User: The target is an MmgE/PrpD family protein from Cryptosporangium.

Target sequence: MTPSSPYGPASFAEVYPDVVAAGSLATALGRAAADAGLDLGEIQAADPMVVLEWAEVRSVTPEGRPLWVRTTPFERVFGIDGRSHDGQRLRGGTSDLTEVARAAAAWRSGATFEEIRRAAAFLLP

Starting nanobody, numbered sequentially: DVQLVESGGGLVQPGGSLRLSCAASESLSEKTILAWYRQGPGEQRELVAVIYPFDSTSYADSVKGRFTISRDNAKNMVYLLMSNLRPEDTAVYYCNRLKGGPWGQGTQVTVSS

Co-folded model of the target and the binder:
């Protein structure tokens, strides 16, 4: 009966109701972007076993590395990891998918690291 | 599907340390999200630590600051370094993909004076 929860006492649904309602992190992120008037292009969930936990925002260049977005299991934090066009590591976490969408949109627009951080203050220096 | 086999458990005194190992039967992708779980006597299995791509990690509050998850993709290994062990850490420890398949046999850790 009672399965182990990777999220301790709180269920995934209690921590990430928006992701559950959307059916995937990719869809949840896309909705947050659309509500903010942002276009993130195609957002993928490359592994069907972790569609709630992982999403990839495609680079505007075909050979570019995607921006990775993830949930975390112990508290509400959406993490990102990627690289700016000027070569800086993009890392950070926030409880707000709209902030993730703003960071991703700035990154896709070709903004520098400093410009992306202005749009998304949750990013680590 | 990848098979994950735990080892390195044992009997240790409170305050002691152990390193658990988890061997994968085939190459682990950089994108694979791996975790350690544990199940104490009469308890439900609980998540202890998670390692994400690029070695980002998350820990349960009960082990934060004492346990370190790591991986070596070249060796197809995942590790859990446990320090300052307490009797409450007594459990069978399991390695798996986050939301992974069948559980292995696990490795027993017993913290006892």
């Amino acid at each position: 009966m009672t399965p182990s929860s990777p999220y301790g006492p709180a269920s995934f649904a209690e921590v990430y109701p928006d992701v559950v309602a959307a059916g995937s992190l990719a869809t949840a992120l896309g909705r947050a972007a659309a509500d903010a008037g942002l276009d993130l292009g195609e957002i993928q969930a490359a592994d069907p076993m972790v569609v709630l936990e992982w999403a990839e925002v495609r680079s505007v260049t075909p050979e570019g590395r995607p921006l990775w977005v993830r949930t975390t299991p112990f508290e509400r934090v959406f993490g990102i990891d990627g690289r700016s066009h000027d070569g800086q590591r993009l890392r950070g976490g926030t409880s707000d998918l709209t902030e993730v969408a703003r960071a991703a949109a700035a990154w896709r627009s070709g903004a520098t690291f400093e410009e992306i951080r202005r749009a998304a203050a949750f990013l680590l220096p | 599907d990848v098979q994950l086999v735990e080892s390195g458990g044992g009997l240790v005194q409170p305050g002691g340390s152990l390193r658990l190992s988890c061997a994968a039967s085939e190459s682990l992708s950089e994108k694979t999200i791996l975790a350690w779980y544990r199940q104490g006597p009469g308890e439900q299995r609980e998540l202890v630590a998670v390692i994400y791509p690029f070695d980002s990690t998350s820990y349960a509050d009960s082990v934060k600051g004492r346990f370190t998850i790591s991986r070596d993709n070249a060796k197809n290994m995942v590790y859990l370094l446990m320090s300052n062990l307490r009797p409450e850490d007594t459990a069978v420890y399991y390695c798996n993909r986050l939301k992974g398949g069948p559980w292995g046999q696990g490795t027993q850790v017993t913290v006892s004076s």

Model: The structures and binding effects that follow may be plausible, but all are computed rather than measured.

User: What does Y52S do in the binder's CDR2?

Model: Predicted affinity falls. The tyrosine lies against target R70 and hydrogen-bonds to the backbone of T71. Serine is probably too short for either, and the candidate has no reliable pose.

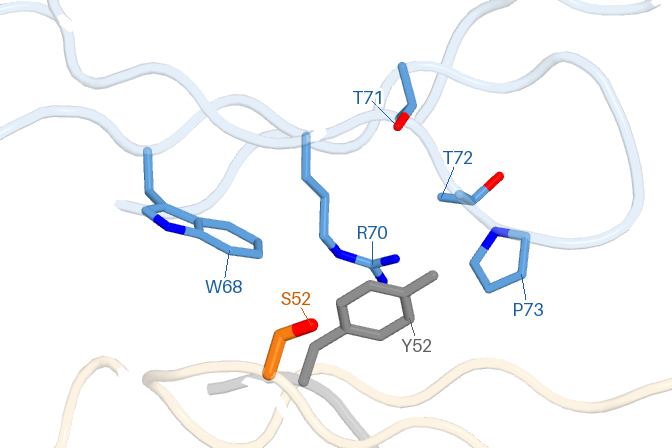
Y52S near target R70 and T71, with the old side chain gray, the new one orange and target residues blue. Throughout, dashed lines are the polar contacts of just the one model drawn; only those that persist from model to model count as bonds in the text.

User: And R97V, in CDR3?

Model: It ranks worse. The arginine forms a salt bridge with target D47, which valine cannot do. The pose becomes uncertain, perhaps for that reason.

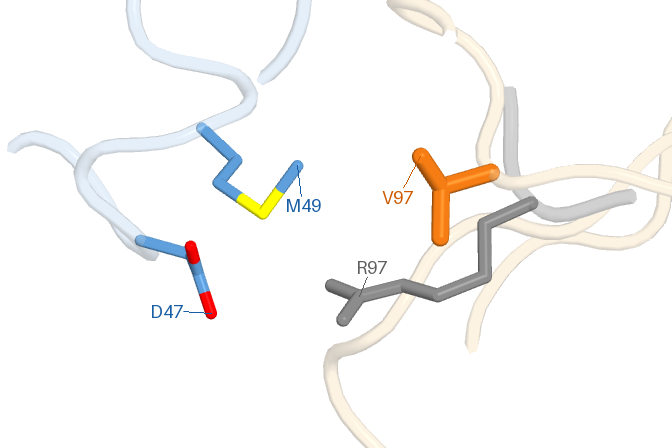
R97V beside target D47 and M49.

User: What about R97W?

Model: Predicted affinity decreases, again without a dependable pose. Neither a small nor a large hydrophobic residue replaces arginine here, suggesting that its charge matters in this parent.

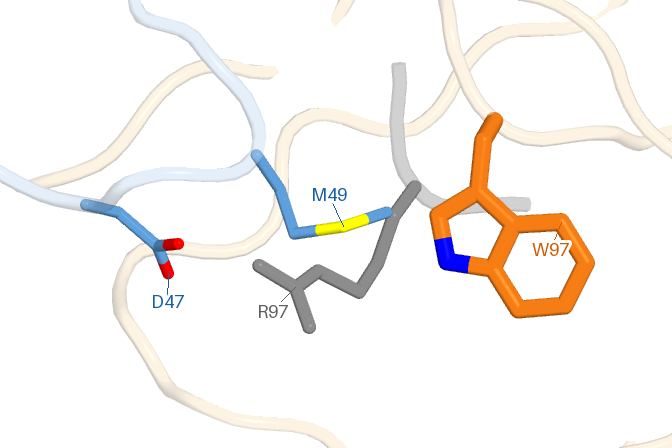
R97W beside target D47 and M49.

User: How does L98Y, next door, compare?

Model: Predicted affinity rises, and this becomes the parent. Leucine grazes target V50 and E53, while tyrosine only grazes P73, so the benefit may be indirect. Binder K31 gains a hydrogen bond to target A46's backbone and contact with target W54, and binder Y37 meets target P3. However, binder Y52 and S56 lose their hydrogen bonds to target T71 and R70.

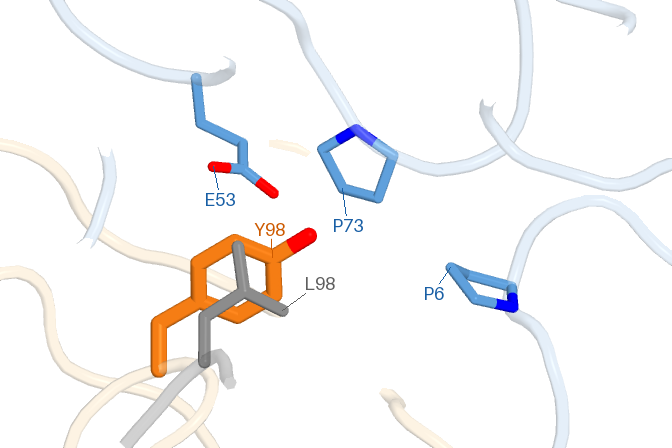
L98Y with target P6, E53 and P73.

User: What happens with Y59L in CDR2?

Model: Predicted affinity holds steady, so the parent stays. Both side chains merely brush target F74.

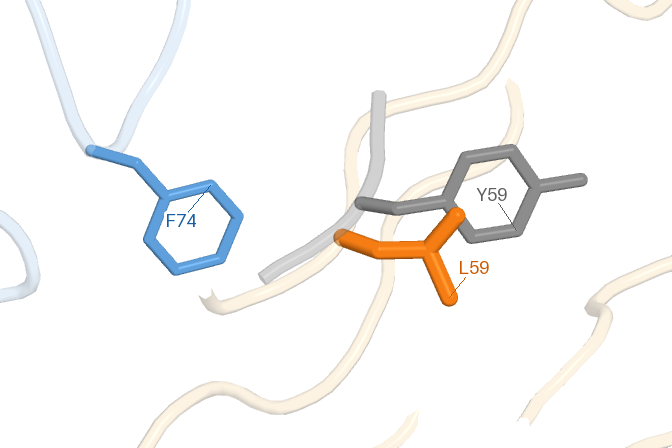
Y59L near target F74.

User: And K31M, in CDR1?

Model: This candidate ranks worse. Methionine keeps lysine's packing against target W54 and W68, but loses the salt bridge to target E56 and the hydrogen bond to A46's backbone. The charged tip therefore seems useful. Framework contacts with target P3 and S4 also disappear.

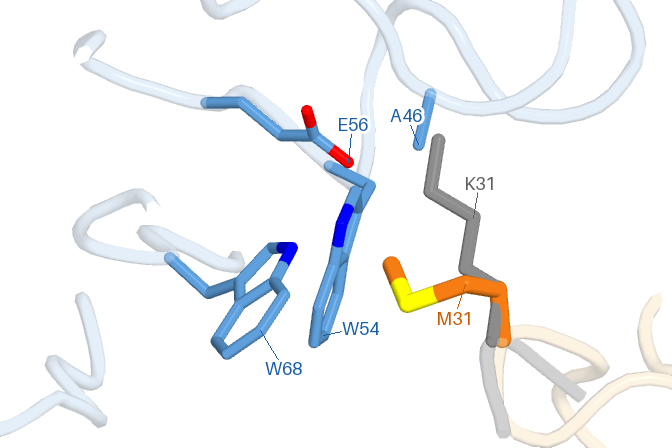
K31M among target A46, W54, E56 and W68.

User: What does S58D+K99Y+G101K give?

Model: There is little change in predicted affinity, and the parent stays. In CDR2, D58 adds target T72 to serine's contacts with P73 and F74. In CDR3, Y99 trades a salt bridge with target E53 for a hydrogen bond to D47 and packing on M49 and V50. Position 101 makes no lasting contact either way. Gains and losses may cancel.

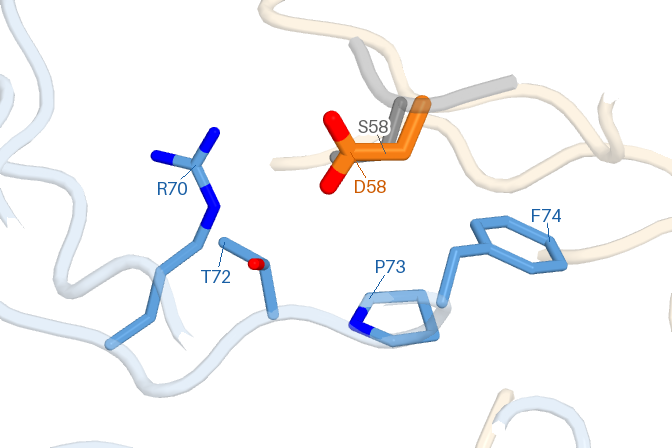
S58D with target R70, T72, P73 and F74.

User: How does P53T fare in CDR2?

Model: Predicted affinity decreases. Proline rests against target W54 and W68, whereas threonine keeps only W68 and hydrogen-bonds to target D81, which binder S56 releases. Proline's ring probably suits this aromatic patch better and may also stiffen the loop.

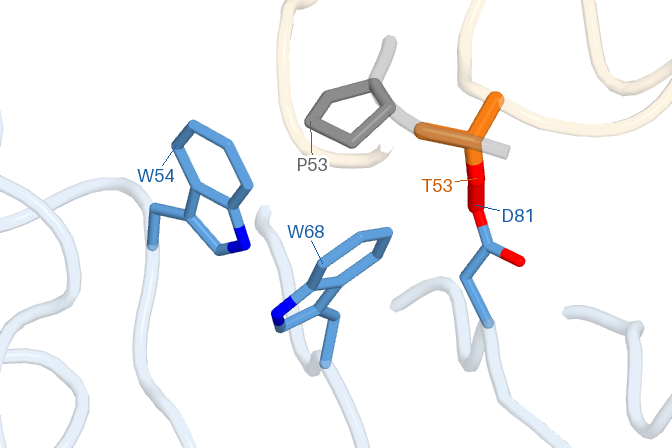
P53T beside target W54, W68 and D81.

User: What about V50L+Y52K+D55F?

Model: It ranks far worse, with no reliable pose. In the parent's CDR2, V50 skims target P73, Y52 lies against target R70, and D55 has no stable partner. Lysine near R70 could be repelled, but the three swaps cannot be separated.

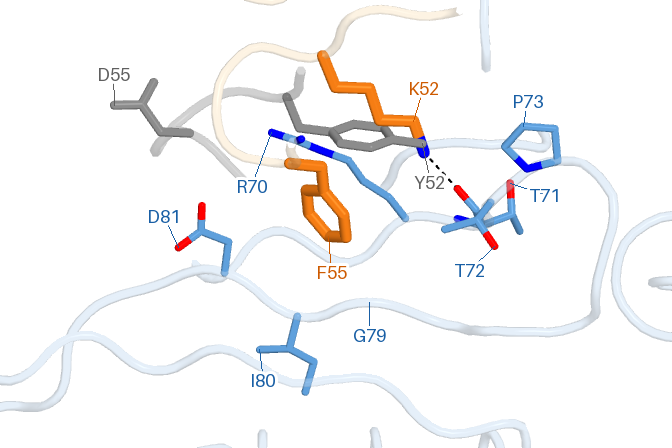
Y52K and D55F near target R70, T71, P73 and D81.

User: And S58D alone?

Model: Predicted affinity increases, making this the parent. Aspartate keeps contact with target P73, exchanges F74 for T72, and forms a salt bridge with R70. That charge pairing is the likely benefit, and it is absent from the earlier triple swap containing D58.

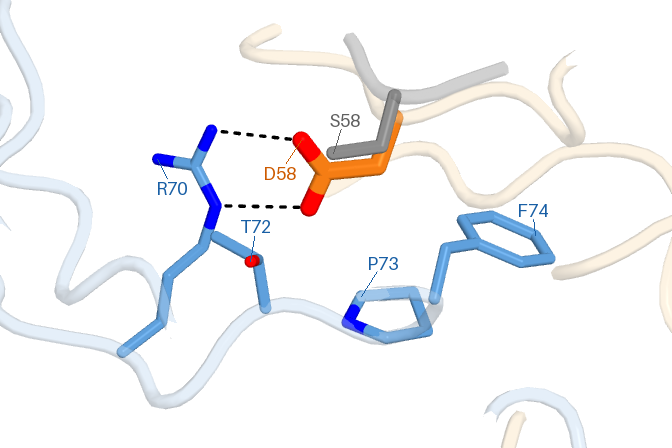
S58D beside target R70, T72, P73 and F74.

User: What does Y59F change?

Model: The ranking is about level, and the swap is not kept. Phenylalanine grazes target F74 just as tyrosine does, so the hydroxyl appears dispensable.

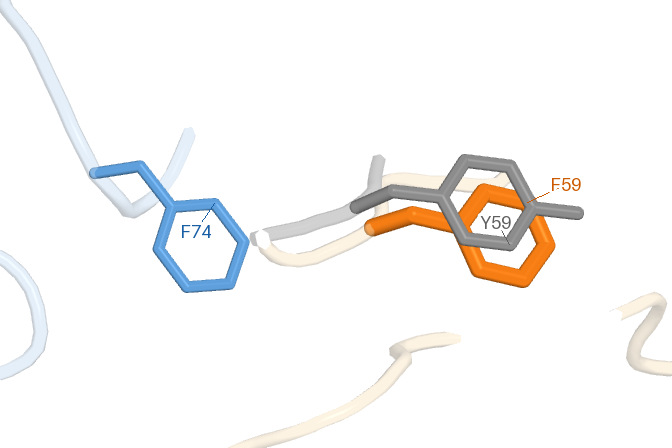
Y59F near target F74.

User: How about Y52E+F54Y+S56K, all in CDR2?

Model: Predicted affinity falls sharply, and the pose shifts. Binder E52 forms a salt bridge with target R70 and touches P73, but loses tyrosine's packing on target W54 and R70. Binder F54 contacts target R65, W68, D81, G82 and R89, of which Y54 keeps only W68. Binder K56 gives up a hydrogen bond to target D81 and puts positive charge near R70. Any of these could contribute.

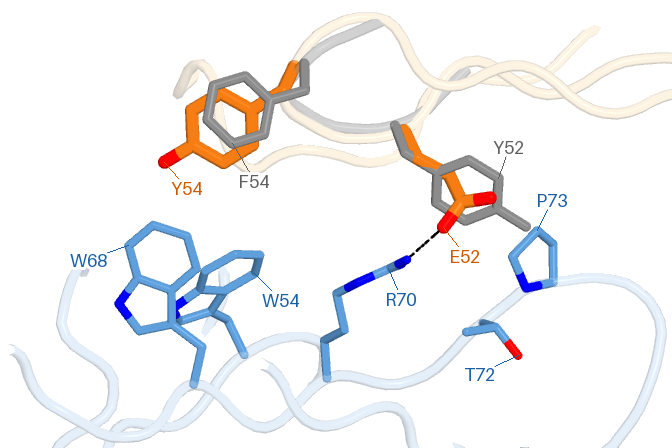
F54Y and Y52E near target W54, W68 and R70, with the old binder laid onto the new pose.

User: And F54W+D55G+Y59L?

Model: Predicted affinity rises substantially, and all three swaps enter the parent. Binder W54 keeps target W68 and D81, leaves R65, G82 and R89, and reaches target W54 and R70. Its broad ring plausibly suits those flat aromatic and arginine surfaces. G55 drops a faint contact with target R89 and may let the loop bend, while L59 still just brushes F74. Binder K31 loses its salt bridge to target E56 but engages A46, D47 and W54. No single swap can take the credit.

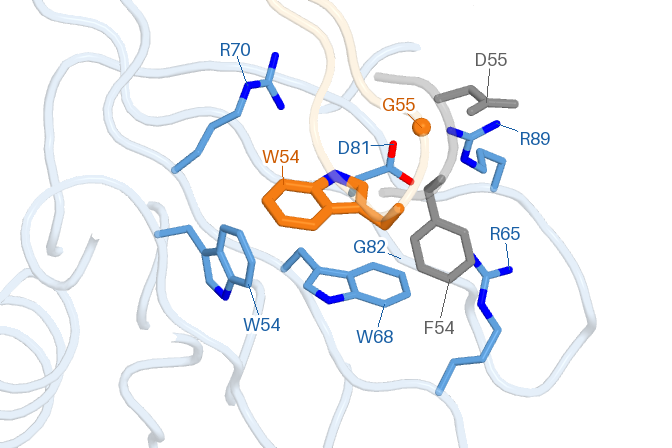
F54W and D55G with target W54, R65, W68, R70, D81 and R89.

User: What comes of S56Y+D58E+R97T?

Model: The candidate ranks much worse and has no trustworthy pose. In the parent, S56 hydrogen-bonds to target R70 and D81, and D58 pairs with R70, so larger residues might disrupt that arrangement. Binder R97 has no steady target contact by now. Which swap is responsible is unclear.

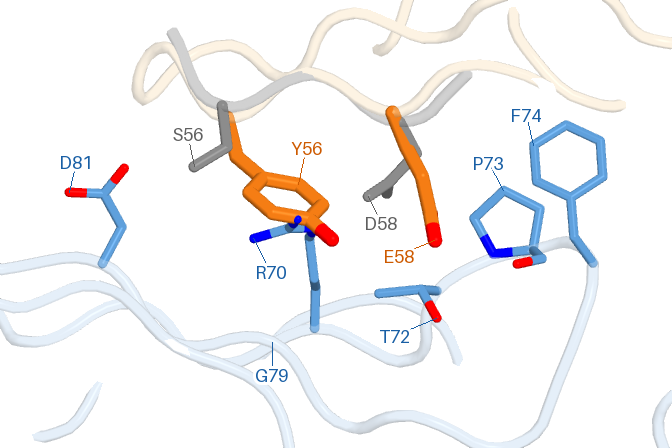
D58E and S56Y near target R70, T72, P73 and D81, with the variant laid onto the earlier design's pose.

User: What about Y98M in CDR3?

Model: Predicted affinity decreases. In this parent the tyrosine rests against target E53, whereas methionine only skims V50, E53 and P73. As with the original leucine, a nonaromatic chain seems to fit less well.

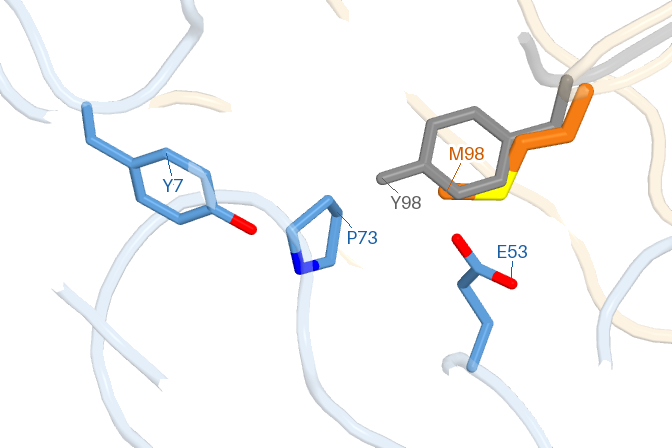
Y98M with target Y7, E53 and P73.

User: And W54V in the binder's CDR2?

Model: It ranks worse. Valine retains target W68 and D81 but no longer reaches target W54 or R70, and binder K31 loses its contacts with target A46, D47 and W54. This supports a role for the large ring, though it does not compare tryptophan with phenylalanine.

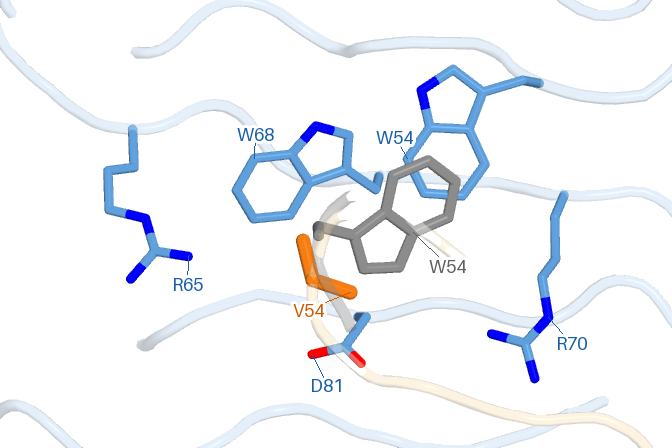
Binder W54V among target W54, W68, R70 and D81.

User: How does S56E do?

Model: Predicted affinity is essentially unchanged, so serine stays. Glutamate replaces the hydrogen bonds to target R70 and D81 with packing on R70 and salt bridges to R89 and R91. It also sits near the negative D81, which may offset those gains.

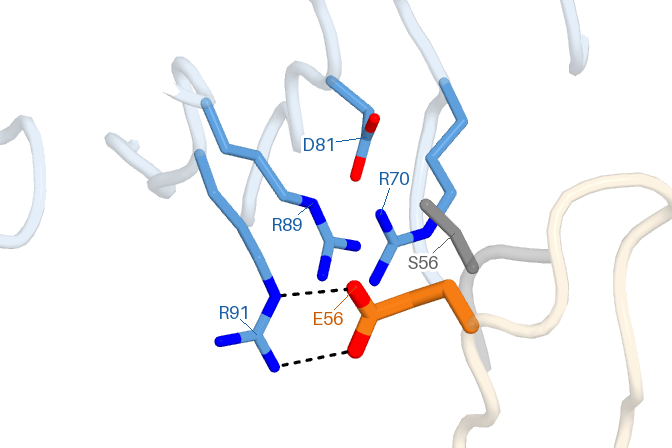
S56E among target R70, D81, R89 and R91.

User: What happens with D58S?

Model: Predicted affinity falls steeply. Serine touches target P73 and F74 but loses T72 and the salt bridge to R70. This mirrors the gain from S58D and supports the value of that charge pair.

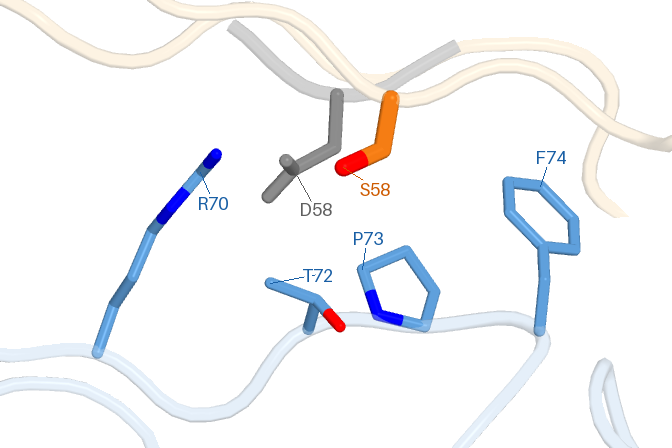
D58S beside target R70, T72, P73 and F74.

User: Which design is best overall?

Model: The one carrying F54W+D55G+S58D+Y59L+L98Y. It ranks far better than the start, and its interface is predicted with confidence.

Final sequence: DVQLVESGGGLVQPGGSLRLSCAASESLSEKTILAWYRQGPGEQRELVAVIYPWGSTDLADSVKGRFTISRDNAKNMVYLLMSNLRPEDTAVYYCNRYKGGPWGQGTQVTVSS

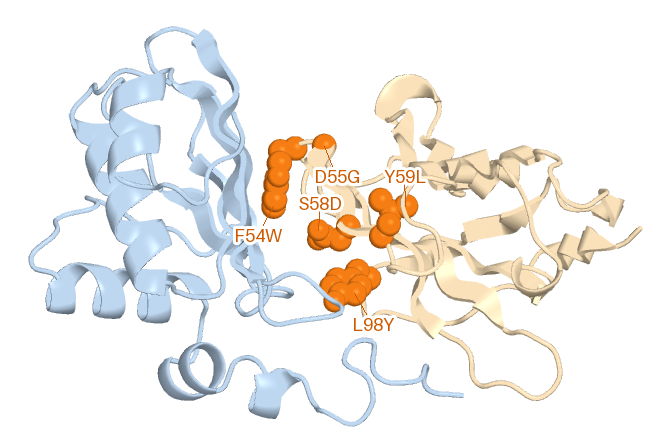
The whole final complex, with the target pale blue, the binder pale orange and side chains that differ from the start as orange spheres.

User: What does this target want from a binder?

Model: The predictions favor a CDR2 built around target R70 and the aromatic patch of target W54 and W68. On the binder, that means tyrosine at 52, proline at 53, a large aromatic at 54, and aspartate at 58 to pair with R70. Position 56 accepts serine or glutamate, and 59 tolerates tyrosine, phenylalanine or leucine.

Elsewhere, they favor lysine at binder 31, reaching target A46's backbone, and tyrosine at 98, against target E53, with which binder K99 forms a salt bridge. Binder I33 and framework residues Y37, Q44, R45, L47, A60 and W103 add packing on target P3, S4, P6, V50, E53, W54, P73 and F74, though none is varied here.

The predictions disfavor shrinking binder 52 or 54, replacing P53 with threonine, and removing the charge at 31 or 58. Hydrophobic swaps at 97 also rank worse in the starting design. Lysine near target R70 and bulk at binder 56 look risky, but that evidence comes only from combined swaps.